# Substitutions in a nanobody against an HTH HARE-type domain

The surface the nanobody covers on its target, an HTH HARE-type domain-containing protein from Rhodothermales, runs from charged helices across short strands and loops bearing threonines and hydrophobic side chains. All structures and binding verdicts here come from prediction, not measurement.

Target sequence: MTRYTSLTDRAVRAAAVLDAERTGTTTTLDVKRELRDRGYWATQGDVSRRLARIASGEGWPWWGMGRFRLYGVPARGQRGPAVASRAALVN

Starting nanobody: QVQLQESGGGLVQAGGSLRLSCVASGRTDGLYYFVWFRQAPGKERKFVAAIFKDSTVSAESVKGRFTISRDNAKNTVHLQMNSLKPEDTAVYYCHSRDKYTRDHYWGKGTQVTVSS

Computed backbone of the complex, before any changes:
Amino acid sequence: MTRYTSLTDRAVRAAAVLDAERTGTTTTLDVKRELRDRGYWATQGDVSRRLARIASGEGWPWWGMGRFRLYGVPARGQRGPAVASRAALVN
Amino acid sequence: QVQLQESGGGLVQAGGSLRLSCVASGRTDGLYYFVWFRQAPGKERKFVAAIFKDSTVSAESVKGRFTISRDNAKNTVHLQMNSLKPEDTAVYYCHSRDKYTRDHYWGKGTQVTVSS
């Protein structure tokens, strides 16, 4: 990466889905880290606002612990009840 | 580099209590939050409770019944489980993450079985 990329809701959503693949959950801090590693200009406040908007609009549950939020992220392409897949592992 | 070990599971009657422990060992200085998840056979893993510094949160289904706590001196996280219901039957997993490497760490799980 030779320059920063402007942050978008699409990028924030993609980063959250990617980070949540292992556990089904992610955090604002983890999404920000993922975005920065990918070259996005990501501030805590901007990521927080965008995640809250995405979660509200798509029905992602979240749990707040002061300045720390954990988001539940449905599996990619998932609709309705959770569906077991070959990649759905708990280590 | 980091190992998480759960203990304290078992068989208990509905209405009973159990206390789970998760001991972290190895290079634990980068671990910044701990989460309890649970998984019933054939179902997806679900969030139960989390602790970050002095802040805690729990899933609505266990709020008021389960309490997560942390013993800073012993690198141990506890889950106090009261008023247990058959629906709480699951394998309970301790999870943490290193804030520097973003590596995930999991225990092997401890079985909790609540009979009606």

Numbering is sequential along each chain, with no antibody scheme applied. At the start, the binder's CDR3 faces the target's helical residues Asp19, Asp30, Arg33, Glu34 and Asp37, while CDR1 reaches Thr27, Asp30 and Phe68. CDR2 lies over the target's Trp63, Gly64, Met65 and Phe68, and framework residues meet its Arg22, Thr23, Thr25, Trp63 and Leu70. Each trial makes one substitution in the working design, the best sequence so far, and is compared with it.

## Trial 1: Phe52Trp

Phe52Trp is predicted to leave the stability of the complex essentially unchanged. The binder's Phe52, in CDR2, rests against the target's Phe68. Tryptophan keeps that contact and also reaches the target's Leu29 and Arg67. The larger ring seems to fit, but its extra reach brings no clear gain, and Phe52 stays.

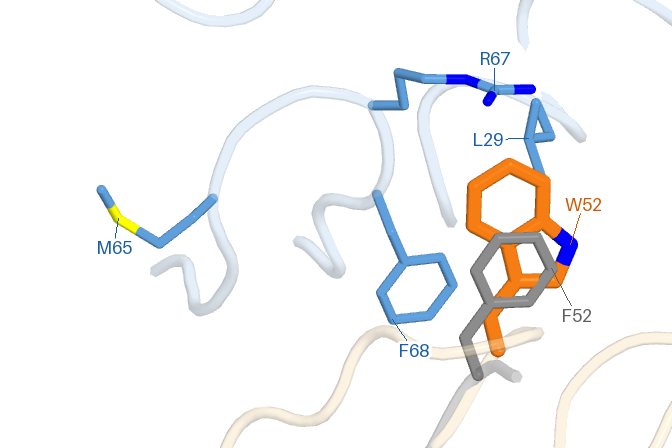
Phe52Trp, with the old side chain gray, the new one orange and the target's Leu29, Met65, Arg67 and Phe68 blue. Each close-up shows one of several predicted models, with close polar atoms joined by dashes; the text goes by what most predictions agree on, which may be fewer bonds.

## Trial 2: Phe52Tyr

Phe52Tyr has no appreciable effect on predicted binding. Tyrosine also lies against the target's Phe68 and adds Met65, while the binder's Arg102 is no longer close to the like charge of the target's Arg33. Phenylalanine, tryptophan and tyrosine fare alike, suggesting that any of these rings can cover Phe68. The working design is unchanged.

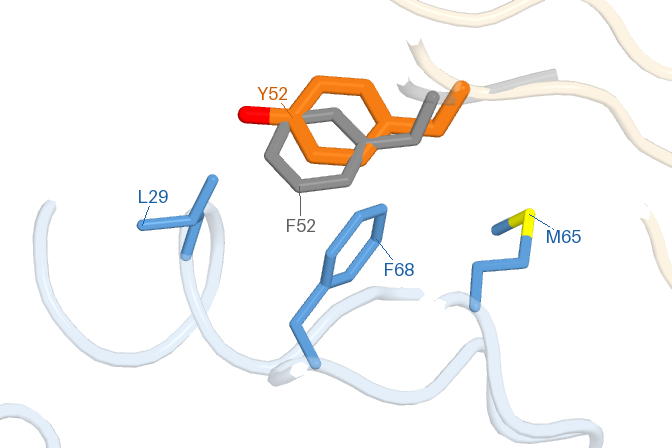
Phe52Tyr beside the target's Leu29, Met65 and Phe68.

## Trial 3: Ala50Lys

Following Ala50Lys, the binder is expected to hold the target far less tightly. Ala50, in CDR2, has no steady contact with the target, and the lysine variant cannot be placed with confidence. A long, charged side chain may be hard to accommodate where only a methyl group sits, so even a residue without contacts can be constrained. Alanine stays.

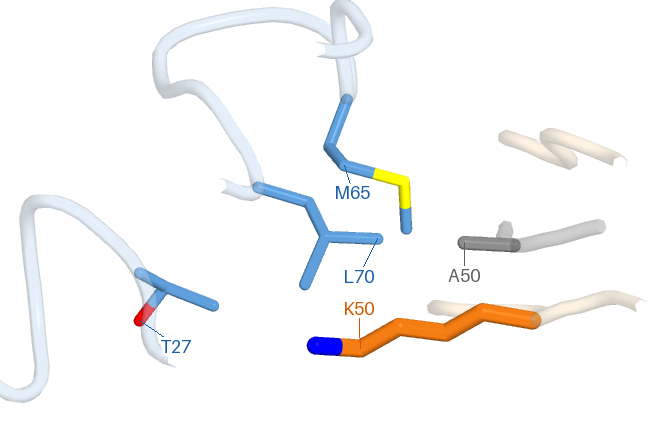
Ala50Lys with the target's Thr27, Met65 and Leu70.

## Trial 4: Ser55Arg

Ser55Arg leaves the modelled complex about as stable as before. Serine and arginine at this CDR2 position both lean on the target's Met65, and the binder's Val57 loses contact with the target's Gly64. The added positive charge finds no acidic partner, which may be why it offers nothing. The substitution is not kept.

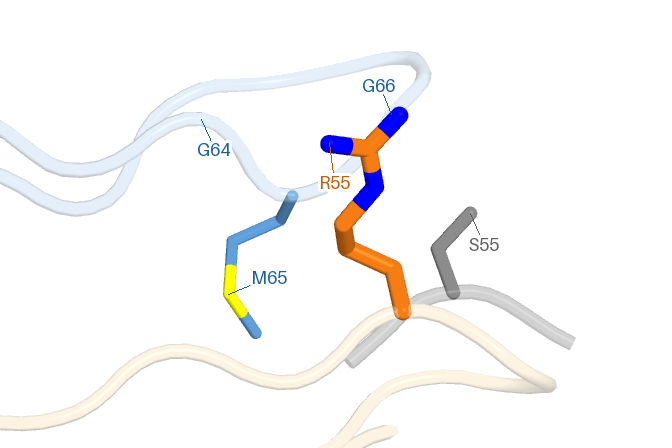
Ser55Arg next to the target's Gly64, Met65 and Gly66.

## Trial 5: Ser58Thr

The computed effect of Ser58Thr is neutral. Ser58, in CDR2, only grazes the target's Trp63, and threonine does the same. Its extra methyl group apparently neither fills a gap nor causes a clash, and serine remains.

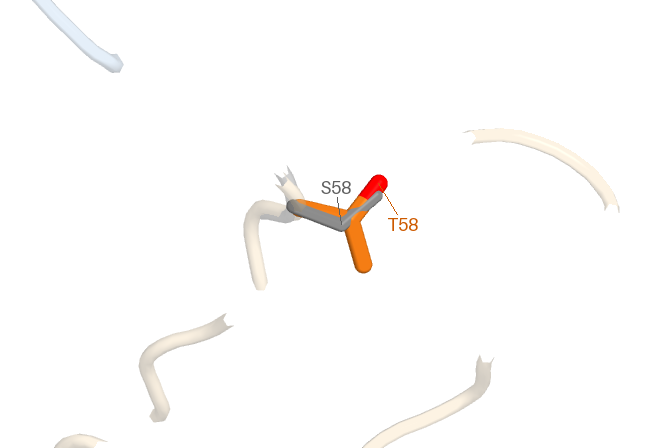
Ser58Thr, with no target residue near enough to be drawn.

## Trial 6: Arg97Lys

With Arg97Lys, the binder is predicted to bind much more weakly. Arg97, in CDR3, forms salt bridges with the target's Asp19 and Asp30 and also packs against Asp30. The lysine variant has no reliable pose despite keeping the charge. Arginine's broad, flat guanidinium group can probably span these carboxylates in a way that lysine's amine cannot. Arg97 is retained.

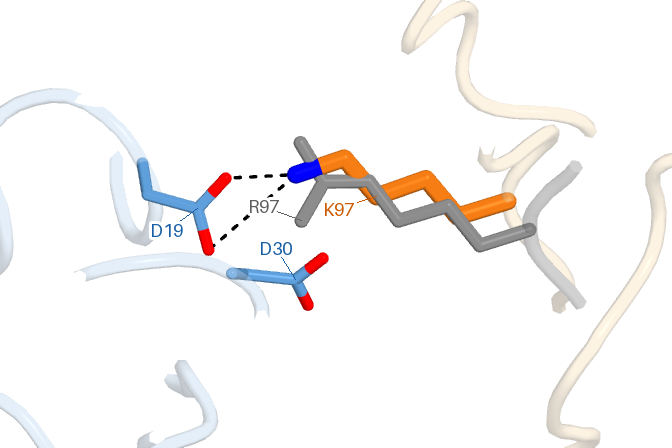
Arg97Lys with the target's Asp19 and Asp30.

## Trial 7: Arg102Leu

Arg102Leu is predicted to destabilize the complex. Arg102, in CDR3, packs against the target's Arg33 and forms salt bridges with its Glu34 and Asp37. Leucine keeps the packing and removes the like charge beside Arg33, but gives up the salt bridges. Attraction to the acidic residues seems to outweigh the nearby repulsion, and arginine stays.

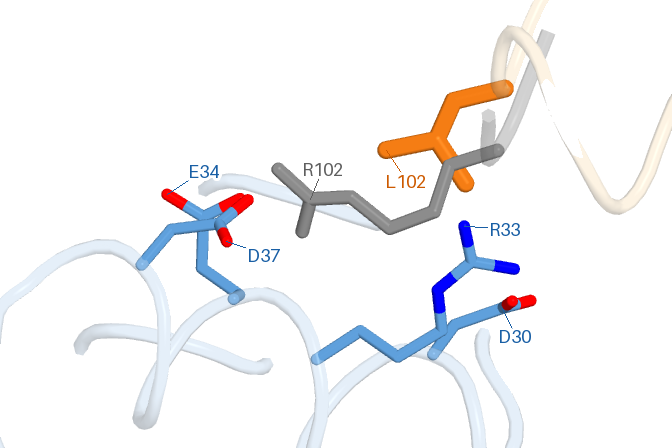
Arg102Leu beside the target's Asp30, Arg33, Glu34 and Asp37.

## Trial 8: Lys53Tyr

Lys53Tyr makes little difference to predicted binding. Lys53, in CDR2, sits near the target's Arg67, another positive charge. Tyrosine removes that pairing but makes no steady contact of its own. The repulsion is probably mild, as it often is between flexible side chains in water. The working design keeps lysine.

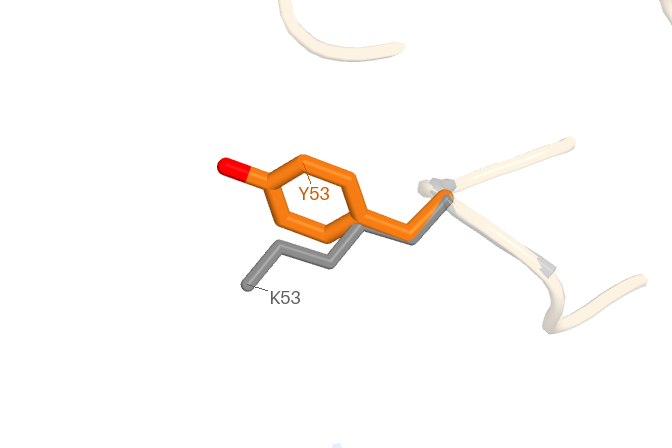
Lys53Tyr, with the old binder laid onto the new pose and no target residue close enough to draw.

## Trial 9: Arg97Tyr

Following Arg97Tyr, the binder is expected to grip the target far less tightly. Tyrosine can donate a hydrogen bond, but it has no charge with which to replace arginine's salt bridges to the target's Asp19 and Asp30. The variant's placement is uncertain. As with lysine, losing the guanidinium group is the likely cause, and the substitution is dropped.

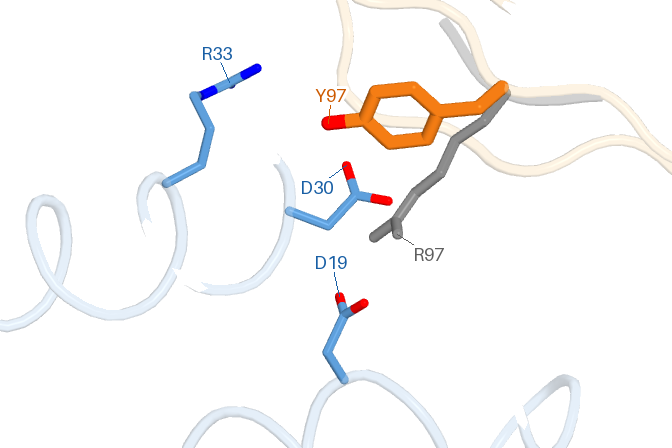
Arg97Tyr, with the variant laid onto the earlier design's pose, near the target's Asp19, Asp30 and Arg33.

## Trial 10: Val57Trp

Val57Trp strongly destabilizes the predicted complex. Val57, in CDR2, packs against the target's Trp63 and Gly64, and with tryptophan no dependable pose emerges. The binder may lie too close to this strand to admit a bulky indole, however well an aromatic ring might seem to suit Trp63. Valine stays.

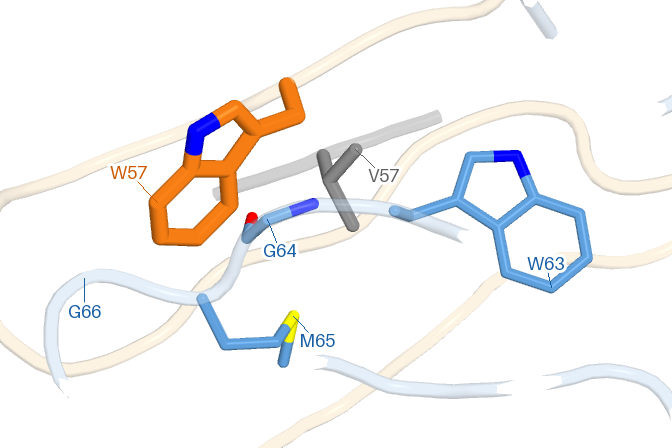
Val57Trp with the target's Trp63, Gly64, Met65 and Gly66.

## Trial 11: Ile51Val

Ile51Val has no clear effect on computed binding. Neither residue at this CDR2 position makes steady contact with the target. Trimming a methyl group while keeping a branched, hydrophobic side chain seems to go unnoticed at the interface, and isoleucine remains.

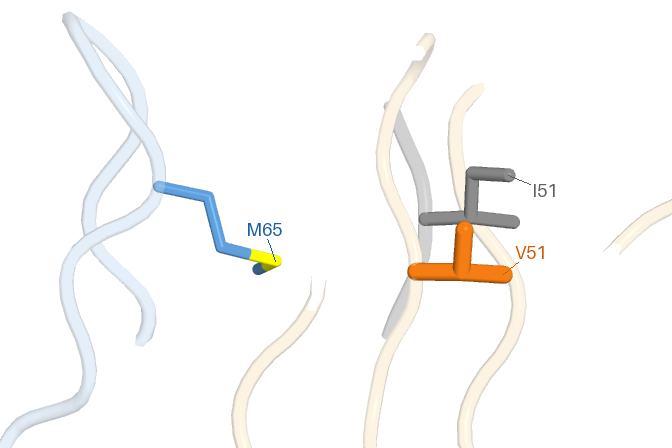
Ile51Val with the target's Met65.

## Trial 12: Tyr33Arg

After Tyr33Arg, the binder is predicted to bind less tightly. Tyr33, in CDR1, packs against the target's Thr27 and Phe68 and hydrogen bonds to its Asp30. Arginine could in principle pair with that aspartate, but the variant cannot be positioned confidently. The site probably suits a ring with a polar tip better than a flexible cation, especially with the binder's Arg97 already engaging Asp30. Tyrosine is kept.

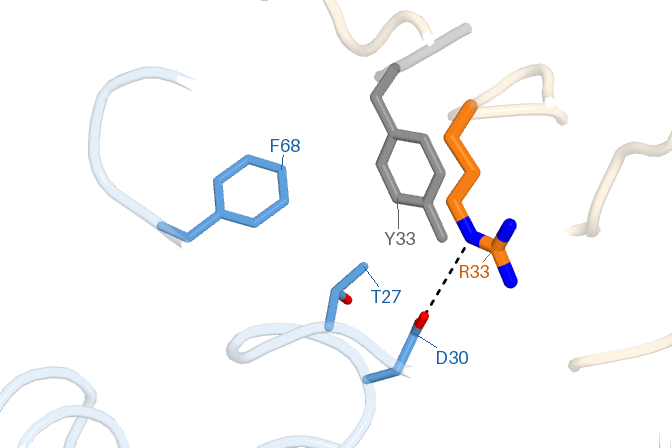
Tyr33Arg beside the target's Thr27, Asp30 and Phe68.

## Trial 13: Arg97Leu

Arg97Leu is predicted to make the complex far less stable. Leucine offers neither charge nor hydrogen bonding to the target's Asp19 and Asp30, and again there is no trustworthy pose. Cationic, aromatic and aliphatic replacements all fare poorly here, which points to a need for arginine's charge and shape together. Arg97 stays.

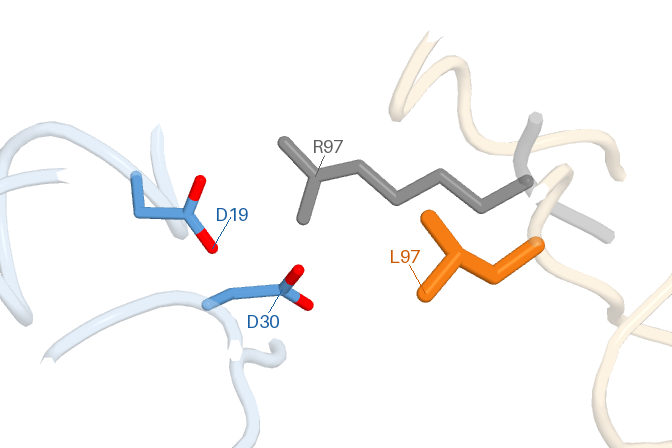
Arg97Leu with the target's Asp19 and Asp30.

## Trial 14: Ser55Tyr

Ser55Tyr is favorable for predicted binding. Where serine touches the target's Met65, tyrosine lies against both Met65 and Gly66, and the pose shifts. The binder's Phe37 gains contact with the target's Thr23, and its Ser58 gains a backbone hydrogen bond to Trp63. Meanwhile, its Tyr33 leaves the target's Phe68 and its Val57 leaves Gly64.

Since arginine brings no gain here, length alone seems insufficient. A flat ring may suit the exposed backbone of the glycine, though the shifted pose could contribute as well. Tyr55 enters the working design.

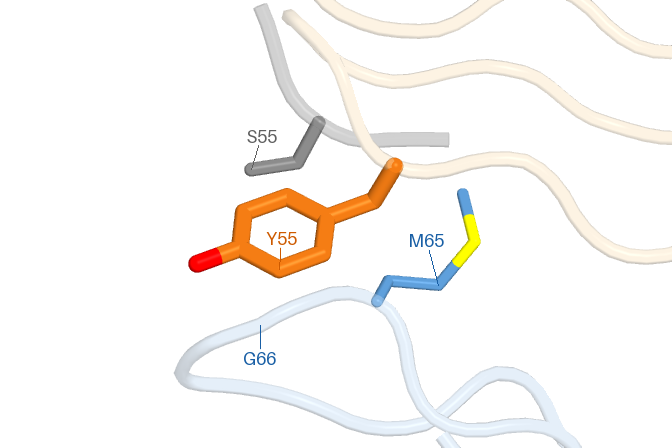
Ser55Tyr against the target's Met65 and Gly66.

## Trial 15: Asp29Ser

Following Asp29Ser, the binder is expected to bind about as tightly as the working design. Neither aspartate nor serine at this CDR1 position contacts the target steadily, although the binder's Tyr32 picks up packing against the target's Phe68. The charge appears to matter little, and the substitution is not carried forward.

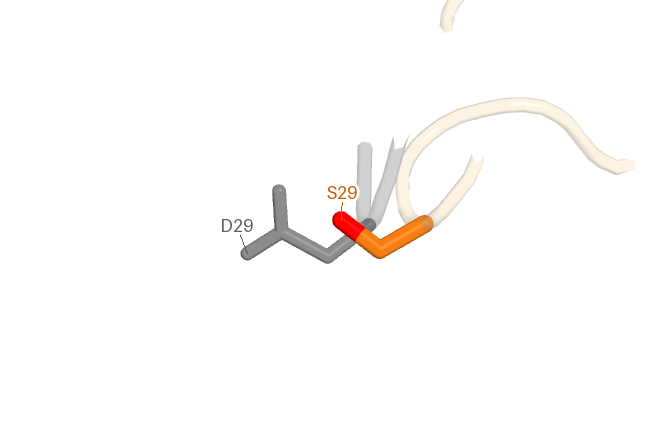
Asp29Ser, with no target residue within drawing range.

## Trial 16: Asp98His

Asp98His stabilizes the modelled complex. Neither residue at this CDR3 position has a steady target contact, and the only gain is that the binder's Arg102 now packs against the target's Asp30. Direct contacts therefore do not explain the result. Removing a negative charge from a loop that faces acidic residues may help, or the loop may settle differently. His98 joins Tyr55 in the working design.

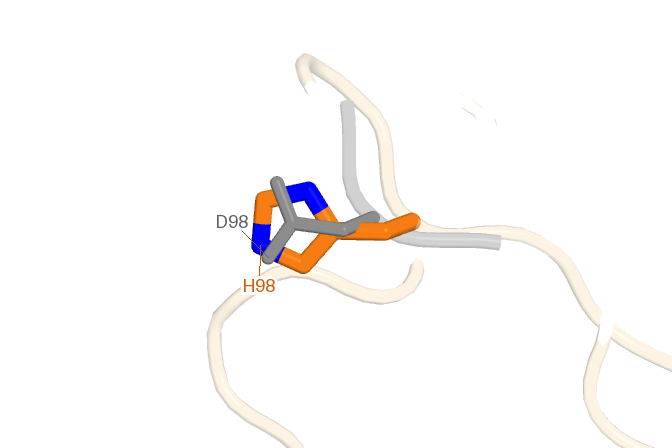
Asp98His, with no target residue close enough to appear.

## Trial 17: His104Asp

His104Asp is strongly unfavorable for predicted binding. His104, in CDR3, packs against the target's Arg22, and aspartate turns this into a salt bridge. The binder's Arg102 gains a backbone hydrogen bond to Arg22 but loses its packing against the target's Asp30 and Glu34, while the binder's Arg97 now lies near Arg22's like charge.

The new salt bridge may draw Arg22 into the binder's own arginines and disturb their fit on the acidic helices. An attractive pair can evidently cost more in its surroundings than it contributes. Histidine stays.

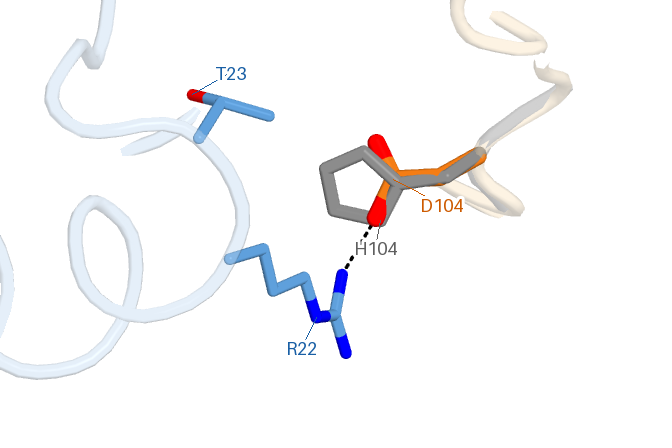
His104Asp beside the target's Arg22 and Thr23.

## Trial 18: Val57Gly

With Val57Gly, the binder is predicted to hold the target more tightly. In the working design, Val57 packs against the target's Trp63 and Met65. Glycine only brushes them, while the binder's framework Phe47 gains contact with the target's Thr25. Together with the tryptophan result, this suggests that bulk at position 57 keeps the surfaces from settling together, although glycine's backbone freedom may also help. Gly57 is carried forward.

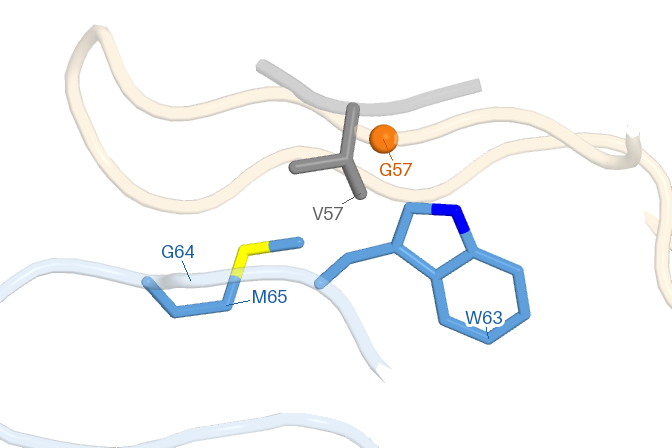
Val57Gly with the target's Trp63, Gly64 and Met65.

## Trial 19: Tyr32Asn

Tyr32Asn leaves the predicted stability of the complex about the same. Tyr32, in CDR1, now hydrogen bonds to the target's Thr27 and Asp30 and packs against its Leu29 and Phe68. Asparagine merely skims Leu29. The contacts do not explain why so large a loss costs so little, and the working design keeps tyrosine.

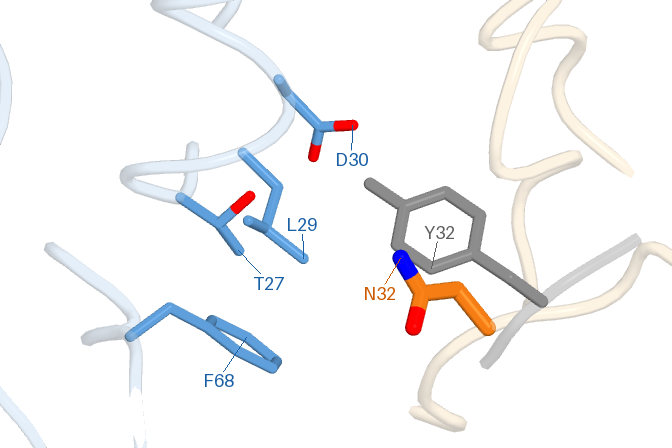
Tyr32Asn with the target's Thr27, Leu29, Asp30 and Phe68.

## The final design

The best design overall carries Ser55Tyr, Asp98His and Val57Gly. It is predicted to bind far better than the starting nanobody, and its interface is modelled with confidence.

Final nanobody: QVQLQESGGGLVQAGGSLRLSCVASGRTDGLYYFVWFRQAPGKERKFVAAIFKDYTGSAESVKGRFTISRDNAKNTVHLQMNSLKPEDTAVYYCHSRHKYTRDHYWGKGTQVTVSS

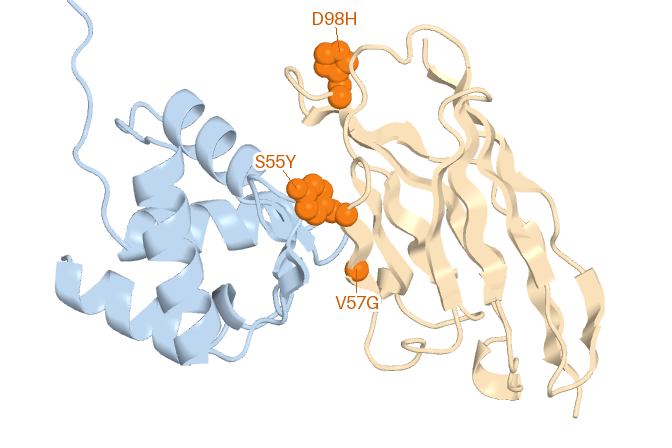
The whole final complex, with the target pale blue, the binder pale orange and the side chains that differ from the start as orange spheres.

## What this target wants from a binder

On the acidic helices, the predictions favor arginines in CDR3. The binder's Arg97 bridges the target's Asp19 and Asp30, and even lysine is a poor substitute. Arg102 pairs with the target's Asp19, Glu34 and Asp37 in the final design and appears worth keeping despite the neighboring Arg33. Histidine is favored over aspartate at binder positions 98 and 104, even though aspartate at 104 can form a salt bridge.

Across the strands and loops, the predictions favor aromatic side chains. The binder's Tyr33 covers the target's Thr27 and hydrogen bonds to Asp30, any of the rings tried at position 52 covers Phe68, and Tyr55 lies on Met65 and Gly66. The framework's Phe37, Phe47 and Trp106 together cover the target's Thr23, Thr25, Trp63 and Leu70, though no trial tests them. The substitutions tried at binder positions 29, 32, 51, 53 and 58 make little predicted difference.

Small residues are favored at binder positions 50 and 57, with alanine and glycine the best of those tried. The predictions argue against bulk at either site, arginine at 33, replacing the arginines at 97 and 102, and adding negative charge beside them in CDR3.